# Antibody variants against the MTTase N-terminal domain

The target is the MTTase N-terminal domain of tRNA-2-methylthio-N(6)-dimethylallyladenosine synthase from Finegoldia magna.

Target sequence (residues carry no prefix): PTYSIITHGCQMNEHDSEKIKTLLENMGFEKSDEKLDADFIIFNTCLVRENAEMKVYGQLGALKNLKRENPDMLIAVCGCMMQTGPARDIIREKYPQVDIVFGVNNINSLPYLIDRHLS

Starting Fv (heavy chain H: and light chain L:, each numbered sequentially): VH: QVQLVQSGAEVKKPGASVKVSCKAFGYTFTDHDIHWVRQAPGQGLEWVGWINPKRGIYNYAQKFQGRVTMTRDTSISTAYMELSRLRSDDTAVYYCARGLLTENDDLILDYWGQGTMVTVSS VL: DIQMTQSPSSVSASVGDRVTIACRASQSISSYLNWYQQRPGKAPQLLIYAASILQSGVPSRFSGSGSGTDFTLTINSLQPEDFATYYCQQAIGYPFTFGGGTKLEIK

Folding the sequences together gives this model.
């Protein structure tokens, strides 16, 4: 299975994306060369601005069709806005194609969250 | 009648590898993950890791990372755990167990195999 | 890793007695606590999950309680088949960790 990490934001998100990469490769995932063509797509965003949030929402919308064609595709959203607040609620309500939402403090729990979702 | 049937006891020398099998009956093998748990003689239970049979992805406890490999063959509903570079403190009964997420959002190990004794001695 | 501590490590009791077994987690695990029974020479069997819910087929003399860090398994009116080792296990995160076990012996 393949993965793709889409990182939006600051240098801290780049560091967190490297942690996520290591966890996924230790689970048997391989990196995909195509950003939106993978078995597991993770959006890592550190957004406090509406404009950056709209970019993520647009990409999630595009993934709805791709996931319809591949129902086993997993989509996750993480980042500082996913710890609390209205962005998390928007994802849950408007983007049901998103399987896993987690905050940056929960990156090490990703294998557990994946297992729970697949169970 | 969910049932997990494991391969027989193994005696190994230090430095060798062992591969334990776990065949599933009575349910759709690809619908549930398989966890591996070991128990040294007279000791408690220690989680080794899990494999998802449908996707072939896995996660191992840190202390086994680099020495354990979990695989499966979905055509015969069988999971495998291979442990390499064996040492005497790997002597244990190795169990496979079926994972299930309950309606209460709790991950449980609801059915266990009978266990496979692996003895590592010089 | 979350450490699970059981007490006592062993207990002697008679048929008909009431026994309680304690389990403490090193950090909050909410109610994600499972109890297993292991008879000598056998694999563990799930008794209780989510701290207090009996697995199908488990007799009502078993009960569980607690949340957060402190949990209790209670066996009312012990039967001969209850003499076994009992393990608690947290299921809030990986690695799954188990208590050290409580051996229940016939007096």
């Amino acid at each position: 299975p393949t993965y793709s990490i889409i990182t939006h934001g600051c240098q801290m998100n780049e560091h967190d994306s490297e942690k996520i990469k290591t966890l996924l490769e230790n689970m048997g995932f391989e990196k995909s060369d195509e950003k939106l063509d993978a078995d597991f797509i993770i959006f890592n965003t550190c957004l406090v601005r509406e404009n950056a949030e709209m970019k993520v929402y647009g990409q999630l919308g595009a993934l709805k069709n791709l996931k319809r064609e591949n129902p086993d595709m997993l989509i996750a959203v993480c980042g500082c806005m996913m710890q609390t607040g209205p962005a998390r609620d928007i994802i849950r309500e408007k983007y049901p194609q998103v399987d896993i939402v987690f905050g940056v403090n929960n990156i090490n729990s990703l294998p557990y969250l994946i297992d729970r979702h697949l169970s | 009648q969910v049932q997990l049937v494991q391969s027989g006891a193994e005696v190994k020398k230090p430095g060798a590898s062992v591969k334990v099998s776990c065949k599933a009956f009575g349910y759709t093998f690809t619908d549930h993950d398989i966890h591996w748990v070991r128990q040294a003689p007279g000791q408690g239970l220690e989680w080794v890791g899990w494999i998802n049979p449908k996707r072939g992805i896995y996660n191992y406890a840190q202390k086994f990372q680099g020495r354990v490999t979990m695989t499966r063959d979905t055509s015969i509903s069988t999971a495998y755990m291979e442990l390499s570079r064996l040492r005497s403190d790997d002597t244990a009964v190795y169990y496979c167990a079926r994972g299930l997420l309950t309606e209460n959002d709790d991950l449980i190990l609801d059915y266990w195999g009978q266990g496979t004794m692996v003895t590592v001695s010089s | 890793d979350i450490q699970m501590t059981q007490s006592p490590s062993s207990v002697s009791a008679s048929v008909g007695d009431r026994v309680t077994i304690a389990c403490r987690a090193s950090q909050s695990i909410s109610s994600y606590l499972n109890w297993y029974q292991q008879r000598p020479g056998k694999a563990p069997q799930l008794l209780i999950y989510a701290a207090s819910i009996l697995q199908s087929g488990v007799p009502s003399r078993f009960s569980g309680s607690g949340s957060g860090t402190d949990f209790t398994l209670t066996i009312n009116s012990l039967q001969p088949e209850d003499f076994a080792t009992y393990y608690c296990q947290q299921a809030i995160g990986y690695p799954f960790t188990f208590g050290g076990g409580t051996k229940l012996e016939i007096k």

Every structure and change in binding described here is computed by a model, and none is measured.

## Variant 1: H:D33S, L:A91D, L:I92A

Q: What happens when CDR-H1 loses an aspartate while CDR-L3 gains one and trims an isoleucine?

A: The variant is predicted to bind far worse than the start, which remains the running best. Originally, H:Asp33 sits near the like charge of the target's Asp115, the L:Ala91 backbone hydrogen-bonds to Tyr112, and L:Ile92 grazes that tyrosine. The mutant has no reliable pose, so its contacts cannot explain the drop.

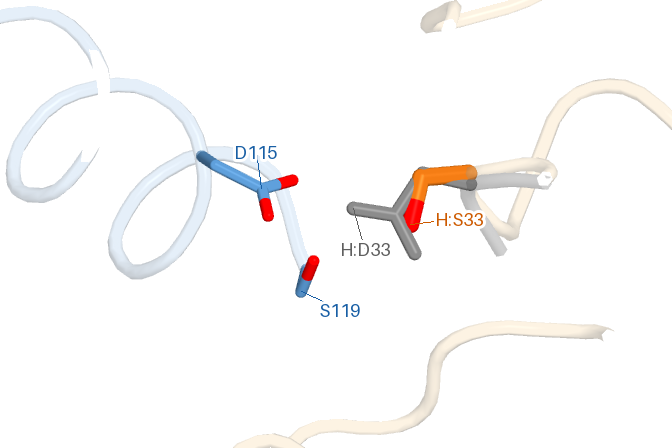
H:D33S beside Asp115 and Ser119, with the old side chain gray, the new one orange and target residues blue. In every panel, a dashed line is a polar contact in that particular model; the text counts only contacts that most of the models share.

## Variant 2: H:W50Y, H:N52Y, H:R55L, H:N59M

Q: How do these four CDR-H2 mutations fare together?

A: They are expected to reduce affinity sharply and are dropped. H:Tyr50 keeps the tryptophan's contact with Asp115 but loses Met27. H:Leu55 retains Leu118, giving up the arginine's packing on Asp72 and Leu74 and its hydrogen bond to the Asp72 backbone. The salt bridge from H:Lys54 to Asp72 also disappears. H:Tyr52 rests on Leu118 and H:Met59 keeps Pro111, apparently too little compensation for the combined losses.

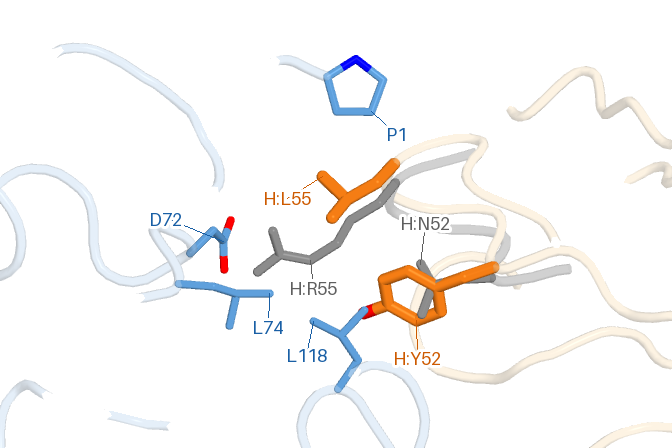
H:R55L and H:N52Y with the target's Pro1, Asp72, Leu74 and Leu118.

## Variant 3: H:D33S, H:R55Y, H:I108V

Q: What comes of serine in CDR-H1, tyrosine in CDR-H2 and valine in CDR-H3?

A: This variant is predicted to bind better and becomes the running best. H:Ser33 hydrogen-bonds to Asp115, as does nearby H:His35, so a likely repulsion gives way to donors suited to a carboxylate. H:Tyr55 preserves the arginine's bond to the Asp72 backbone and its packing on Leu74 and Leu118. Position H:108 has no lasting contact, and H:Leu107 loses Tyr112 and Arg116. Charge relief plausibly explains the gain, though no mutation is tested alone.

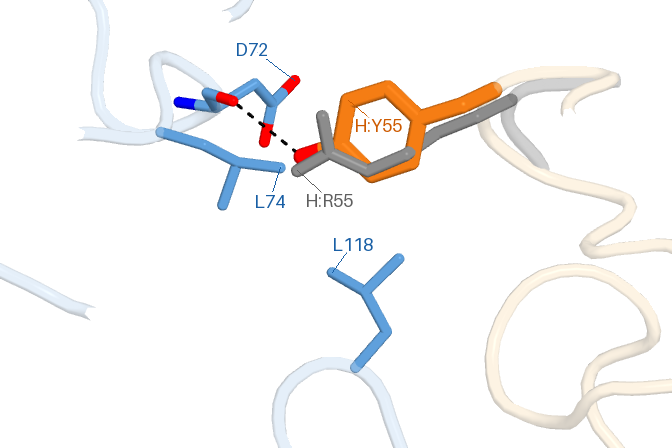
H:R55Y with the target's Asp72, Leu74 and Leu118.

## Variant 4: H:I34L, H:D110A, L:I53N, L:A91S

Q: What does one mutation each in CDR-H1, H3, L2 and L3 do?

A: The set is expected to enhance affinity slightly and is carried forward. L:Ser91 bonds to Tyr112 through its backbone, just as alanine does, and the other three positions make no stable target contact. H:Asn52 eases away from Leu118, and H:Asp105 loses its salt bridge to Arg116. These contacts do not explain the small gain.

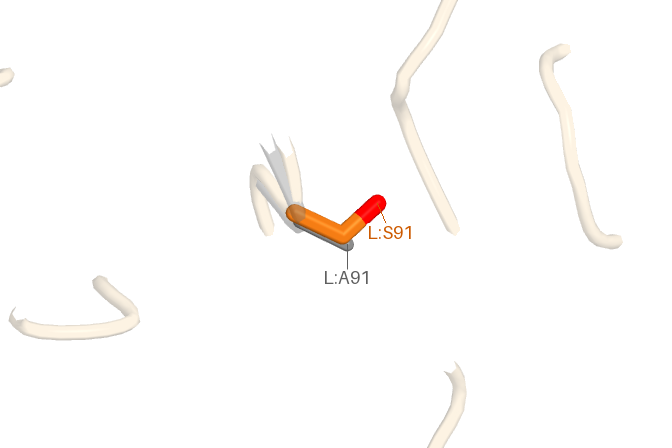
L:A91S, with no target residue near enough to draw.

## Variant 5: H:W50Y, H:I57G, H:Y58N, L:G93V

Q: What if three CDR-H2 residues shrink and a CDR-L3 glycine becomes valine?

A: Predicted binding is far worse, so the running best stands. There, H:Trp50 lies against Met27 and Asp115, H:Ile57 against Pro1, Met27 and Phe29, and H:Tyr58 against Met27 and Gly28, while L:Gly93 skims Tyr112. Stripping hydrophobic cover from Met27 could be costly, but the variant cannot be placed with enough certainty to tell.

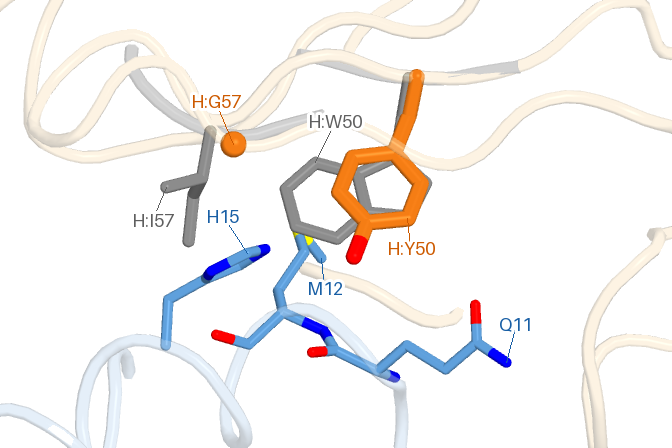
H:W50Y and H:I57G with the target's Gln11, Met12 and His15, the old binder overlaid on the new pose.

## Variant 6: H:I57W, H:Y58T, H:N59Y, H:L107Y

Q: How does binding respond when CDR-H2 and H3 gain three aromatic residues and lose one?

A: A large reduction in affinity is expected, and nothing is kept. In the running best, H:Ile57 and H:Tyr58 cover Met27, H:Asn59 meets Pro111, and H:Leu107 meets Asp115. The added rings may not fit these spaces, although the new pose is too uncertain to show it.

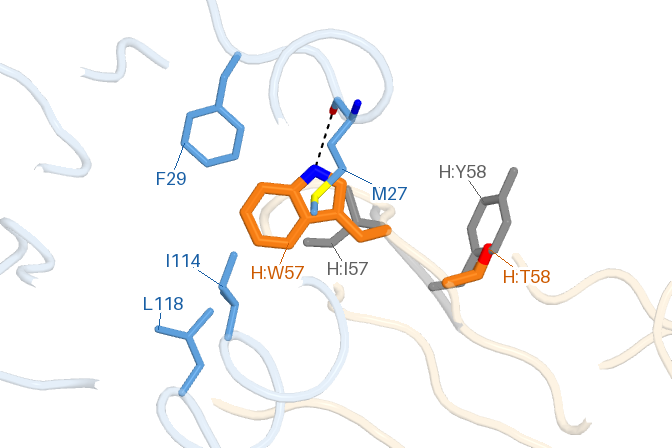
H:I57W and H:Y58T with the target's Met27, Phe29, Ile114 and Leu118, the old binder overlaid on the new pose.

## Variant 7: H:D31Q, H:Y55M, L:Y32D, L:I92M

Q: What follows from changing the charge of both CDR1 loops and adding two methionines?

A: The variant is predicted to bind worse and is set aside. H:Met55 reaches Phe29, Leu74 and Leu118, but lacks the tyrosine's donor for the Asp72 backbone, which may contribute. L:Asp32 loses the faint contact L:Tyr32 has with Arg116, while H:Gln31 and L:Met92 stay marginal. Extra packing by H:Asn52 and H:Leu107 does not rescue the combination.

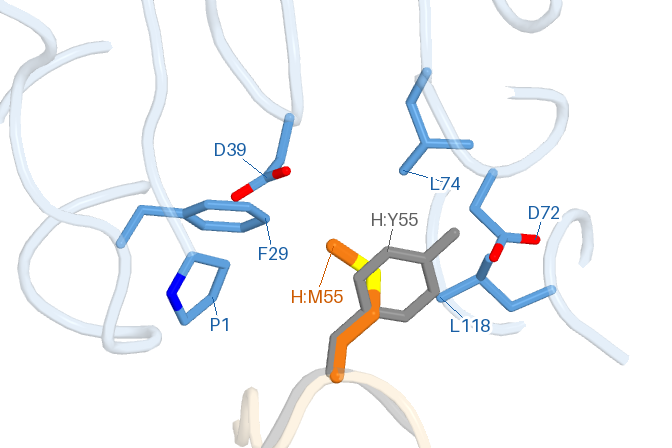
H:Y55M with target residues including Phe29, Asp72, Leu74 and Leu118.

## Variant 8: H:H35Y, H:I57Y, H:L101T, L:G93L

Q: What happens with larger residues in CDR-H1, H2 and L3, plus threonine in H3?

A: Much worse binding is predicted, leaving the running best unchanged. The mutations replace H:His35, which bonds to Asp115, along with H:Ile57 beside Met27 and Phe29, H:Leu101 on Ser119 and L:Gly93 near Tyr112. Crowding is a reasonable guess, but no dependable pose is available to check it.

## Variant 9: H:Y58H, H:D105Y, L:F96I

Q: How does altering the aromatic residues of CDR-H2, H3 and L3 affect binding?

A: It is expected to reduce affinity greatly, and the variant is dropped. Beforehand, H:Tyr58 lies over Met27 and Gly28 and pairs backbones with Met27, whereas H:Asp105 only brushes Arg116 and L:Phe96 only brushes Tyr112. Without a trustworthy new pose, the cause stays unresolved.

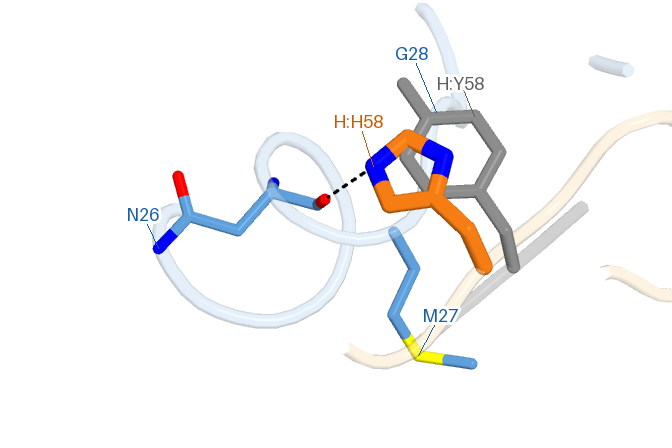
H:Y58H with the target's Asn26, Met27 and Gly28.

## Variant 10: H:L34I, H:N52S, L:G93A

Q: What do three conservative mutations in CDR-H1, H2 and L3 bring?

A: The design is predicted to bind worse and is not kept. H:Ile34 makes no lasting contact, and H:Ser52 and L:Ala93 graze Leu118 and Tyr112 respectively, like their predecessors. Elsewhere, H:Trp50 loses Met27, although H:Asp105 regains its salt bridge to Arg116 and H:Tyr55 reaches Pro1. Such mixed changes give no clear explanation.

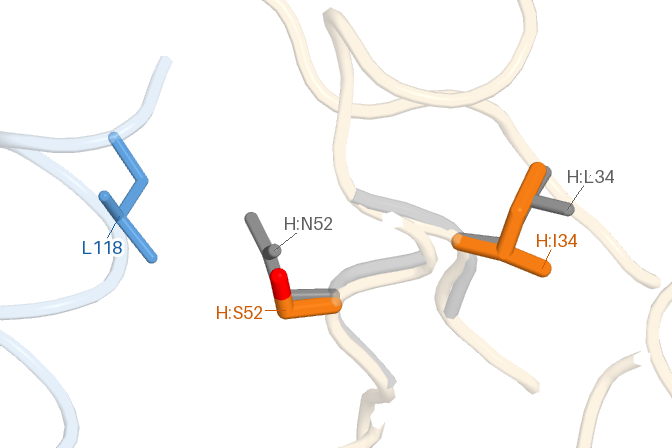
H:N52S and H:L34I with the target's Leu118.

## Variant 11: H:G99L, H:L101A, H:V108I, L:S31D

Q: What if bulk is redistributed along CDR-H3 and CDR-L1 gains an aspartate?

A: These mutations are expected to enhance affinity, giving a new running best. H:Leu99 packs against Ser119, where glycine has no stable contact, and position H:101 switches from Ser119 to Arg116 as alanine. The H:Ser33 backbone gains a hydrogen bond to Ser119, H:Trp50 adds Pro111, and H:Tyr55 adds Leu74. Neither H:Ile108 nor L:Asp31 engages the target, so a closer fit around the end of the target's helix seems the likeliest reason.

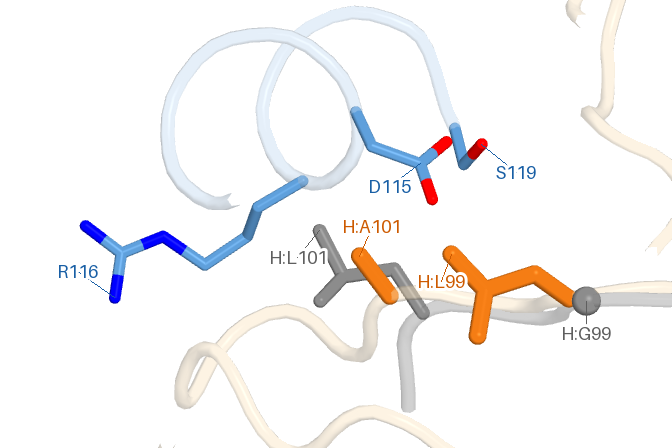
H:L101A and H:G99L with the target's Asp115, Arg116 and Ser119.

## Variant 12: H:W50H, H:Y55N, H:D105Y, L:I92V

Q: How do smaller polar residues in CDR-H2 fare alongside mutations in both CDR3 loops?

A: Predicted affinity falls steeply, and the running best holds. It uses H:Trp50 to span Met27, Pro111 and Asp115, and H:Tyr55 to reach Asp72, Leu74 and Leu118. H:Asp105 rests on Arg116, with L:Ile92 just touching Tyr112. Histidine and asparagine offer less nonpolar surface, which may matter, but the variant's placement is unreliable.

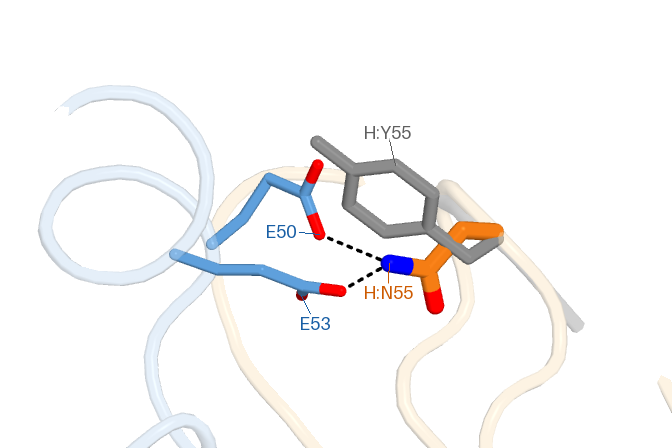
H:Y55N with the target's Glu50 and Glu53, the old binder overlaid on the new pose.

## Variant 13: H:A101L, H:L109F, L:N53I

Q: What does more nonpolar bulk in CDR-H3 and L2 do?

A: Predicted binding is about the same, so the running best stays. H:Leu101 touches Ser119 as well as Arg116, and the H:Asp105 backbone bonds to Arg116. In exchange, Ser119 loses its contacts with H:Leu99 and the H:Ser33 backbone. Positions H:109 and L:53 remain uninvolved, and the gains and losses appear to cancel.

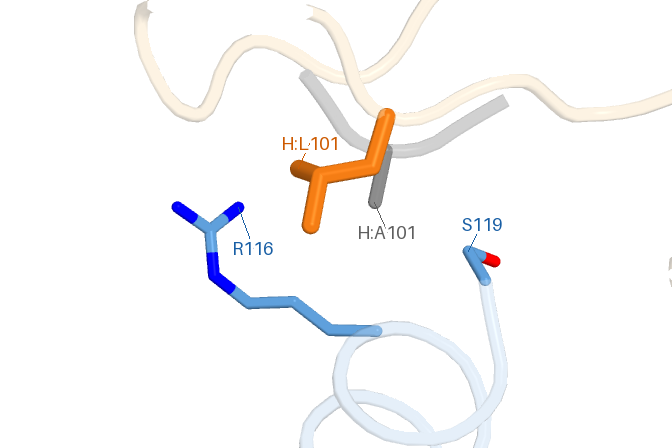
H:A101L with the target's Arg116 and Ser119.

## Variant 14: H:S33D, H:Y55R, H:A101L, L:N53I

Q: What happens when these four positions return to their starting residues?

A: The variant is predicted to bind worse and is discarded. H:Asp33 puts a negative charge beside Asp115 in place of the serine's hydrogen bonds to Asp115 and Ser119. H:Arg55 keeps the tyrosine's partners, H:Leu101 trades Arg116 for Ser119 as H:Leu99 loses it, and L:Ile53 has no stable contact. Since H:A101L and L:N53I also occur in the neutral Variant 13, suspicion falls on the other two mutations, especially the renewed repulsion.

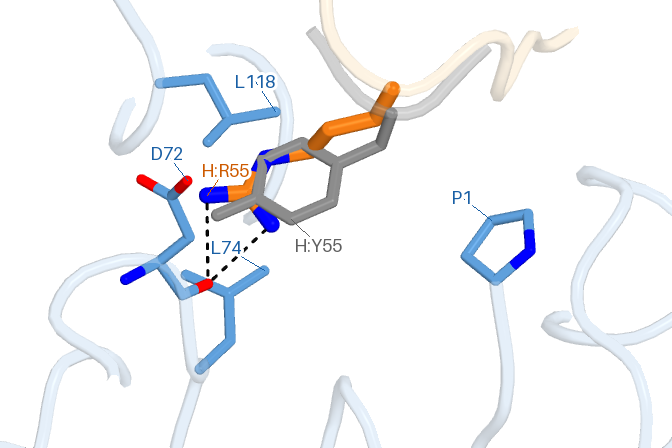
H:Y55R with the target's Pro1, Asp72, Leu74 and Leu118.

## Variant 15: H:Y58R, H:L99V, H:L100H, H:A101L

Q: How does arginine in CDR-H2 combine with three consecutive CDR-H3 mutations?

A: The combination is expected to reduce affinity and is not adopted. H:Arg58 keeps the backbone pairing with Met27 but loses Gly28. The shorter H:Val99 hardly reaches Ser119, whose bond to the H:Ser33 backbone also goes. H:Leu101 meets Arg116 and Ser119, while H:His100 finds no steady partner. Thinner packing at H:58 and H:99 may account for the decline.

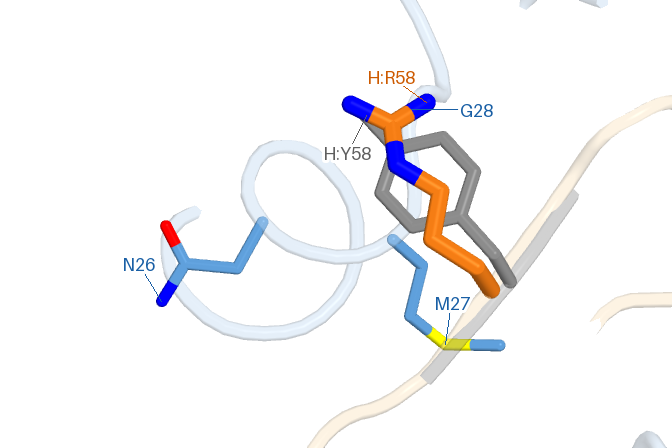
H:Y58R with the target's Asn26, Met27 and Gly28.

## Variant 16: H:N52S, H:Y55L, L:S91D, L:I92A

Q: What results from two mutations each in CDR-H2 and L3?

A: Expected affinity hardly moves, and the running best is retained. H:Leu55 keeps Leu118 but loses Leu74 and the bond to Asp72, suggesting that this bond is dispensable here. L:Asp91 still bonds to Tyr112 through its backbone, and H:Ser52 and L:Ala92 remain peripheral. Elsewhere, H:Ile57 gains Pro1 as H:Ala101 loses Arg116.

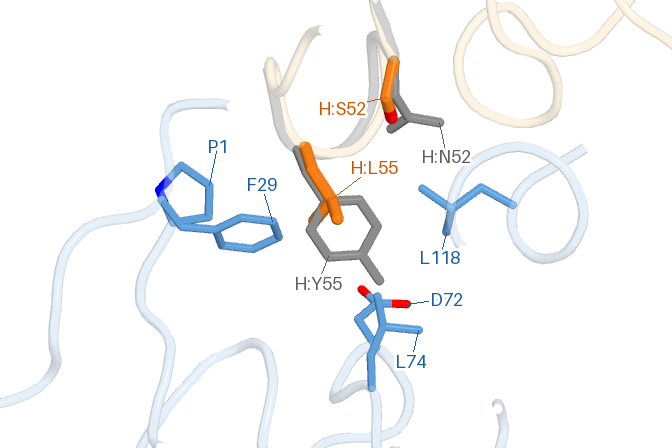
H:Y55L and H:N52S with target residues including Asp72, Leu74 and Leu118.

## Variant 17: H:H32Q, H:W50Y, H:K54N, L:I92F

Q: What if CDR-H2 exchanges its tryptophan and lysine, with glutamine in H1 and phenylalanine in L3?

A: The variant is predicted to bind about equally well and does not displace the running best. H:Tyr50 loses Met27 but hydrogen-bonds to the Pro111 backbone, and the L:Phe92 backbone bonds to Tyr112. H:Asn54 forfeits the Asp72 salt bridge, H:Gln32 loses a faint touch on Ser119, and other contacts with Ser119 and Arg116 thin out. The new hydrogen bonds may offset those losses.

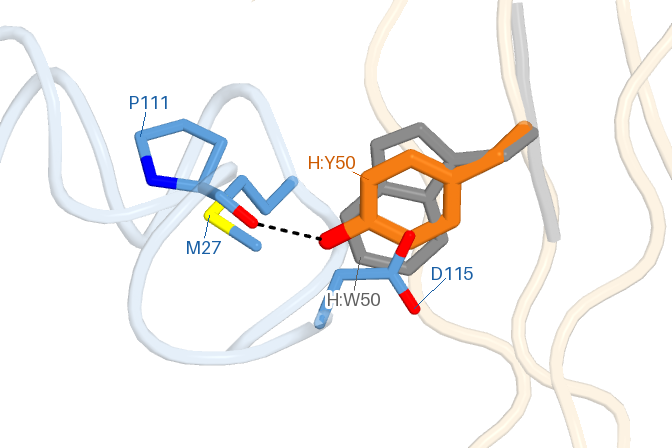
H:W50Y with the target's Met27, Pro111 and Asp115.

## Variant 18: H:W50N, H:N59I, H:D105Y, L:G93Y

Q: What do asparagine and isoleucine in CDR-H2 do alongside a new tyrosine in each CDR3?

A: They are expected to reduce affinity substantially, and none is kept. H:Asn50 bonds to Asp115, and H:Ile59 takes over the tryptophan's packing partners. H:Tyr105 leaves Arg116, which H:Asp106 and L:Tyr32 pick up, while L:Tyr93 only skims Tyr112. Both H:Ser33 and H:His35 lose their bonds to Asp115, which may outweigh the new contacts.

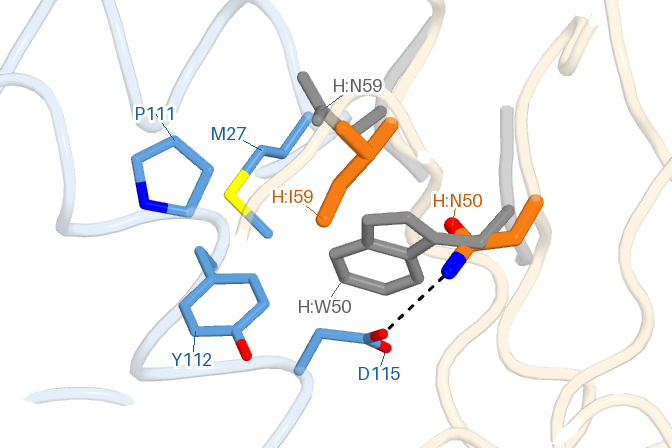
H:N59I and H:W50N with the target's Met27, Pro111, Tyr112 and Asp115.

## Variant 19: H:Y58F, H:A101L, L:D31S, L:I92A

Q: What follows from removing a CDR-H2 hydroxyl while mutating H3, L1 and L3?

A: Predicted binding is essentially unchanged, and the running best stays. H:Phe58 reproduces the tyrosine's contacts with Met27 and Gly28, so the hydroxyl appears unnecessary. H:Leu101 takes Ser119 as H:Leu99 and the H:Ser33 backbone lose it, and H:Asp105 trades packing on Arg116 for a backbone hydrogen bond. Neither light-chain position changes its contacts.

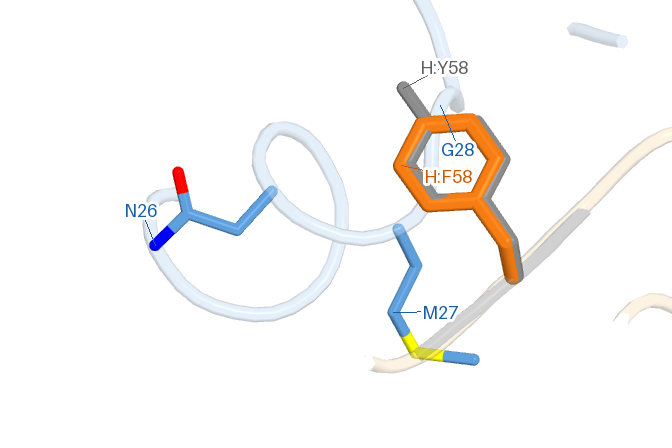
H:Y58F with the target's Asn26, Met27 and Gly28.

## H:D33S, H:I34L, H:R55Y, H:G99L, H:L101A, H:D110A, L:S31D, L:I53N and L:A91S together

Variant 11, carrying these mutations, is the overall best. It is predicted to bind far better than the start, with a confidently modelled interface.

Final sequence: VH: QVQLVQSGAEVKKPGASVKVSCKAFGYTFTDHSLHWVRQAPGQGLEWVGWINPKYGIYNYAQKFQGRVTMTRDTSISTAYMELSRLRSDDTAVYYCARLLATENDDLILAYWGQGTMVTVSS VL: DIQMTQSPSSVSASVGDRVTIACRASQSISDYLNWYQQRPGKAPQLLIYAASNLQSGVPSRFSGSGSGTDFTLTINSLQPEDFATYYCQQSIGYPFTFGGGTKLEIK

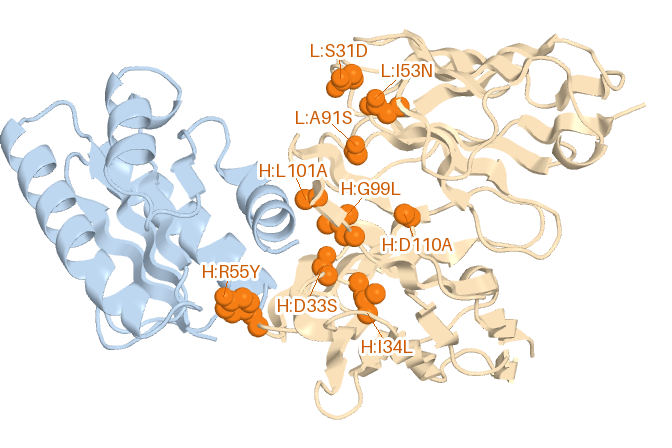
The whole final complex, with the target pale blue, the binder pale orange and side chains that differ from the start as orange spheres.

## What this target wants from a binder

Because mutations come in groups, preferences at single positions are inferences. Around Asp115, the predictions favor hydrogen-bond donors (H:Ser33, H:His35 and L:Tyr94) over a neighboring carboxylate. Along the same helix and just past its end, they favor H:Leu99 on Ser119 paired with a small H:Ala101 on Arg116. H:Asp105 and H:Leu107 add packing on Arg116, and the L:91 backbone bonds to Tyr112 as alanine, serine or aspartate.

Around Met27, the predictions favor hydrophobic cover from H:Trp50, a branched H:Ile57, and tyrosine or phenylalanine at H:58. At H:55, tyrosine combines a bond to the Asp72 backbone with packing on Leu74 and Leu118, while H:Lys54 pairs with the Asp72 side chain. H:Tyr50, H:Asn54 and H:Leu55 are each tolerated in one combination.

The predictions argue against aspartate at H:33, smaller polar residues at H:50 and tyrosine at H:105. They also favor keeping H:Ile57, H:Asn59 and L:Gly93, since every variant that replaces one of them is predicted to bind worse.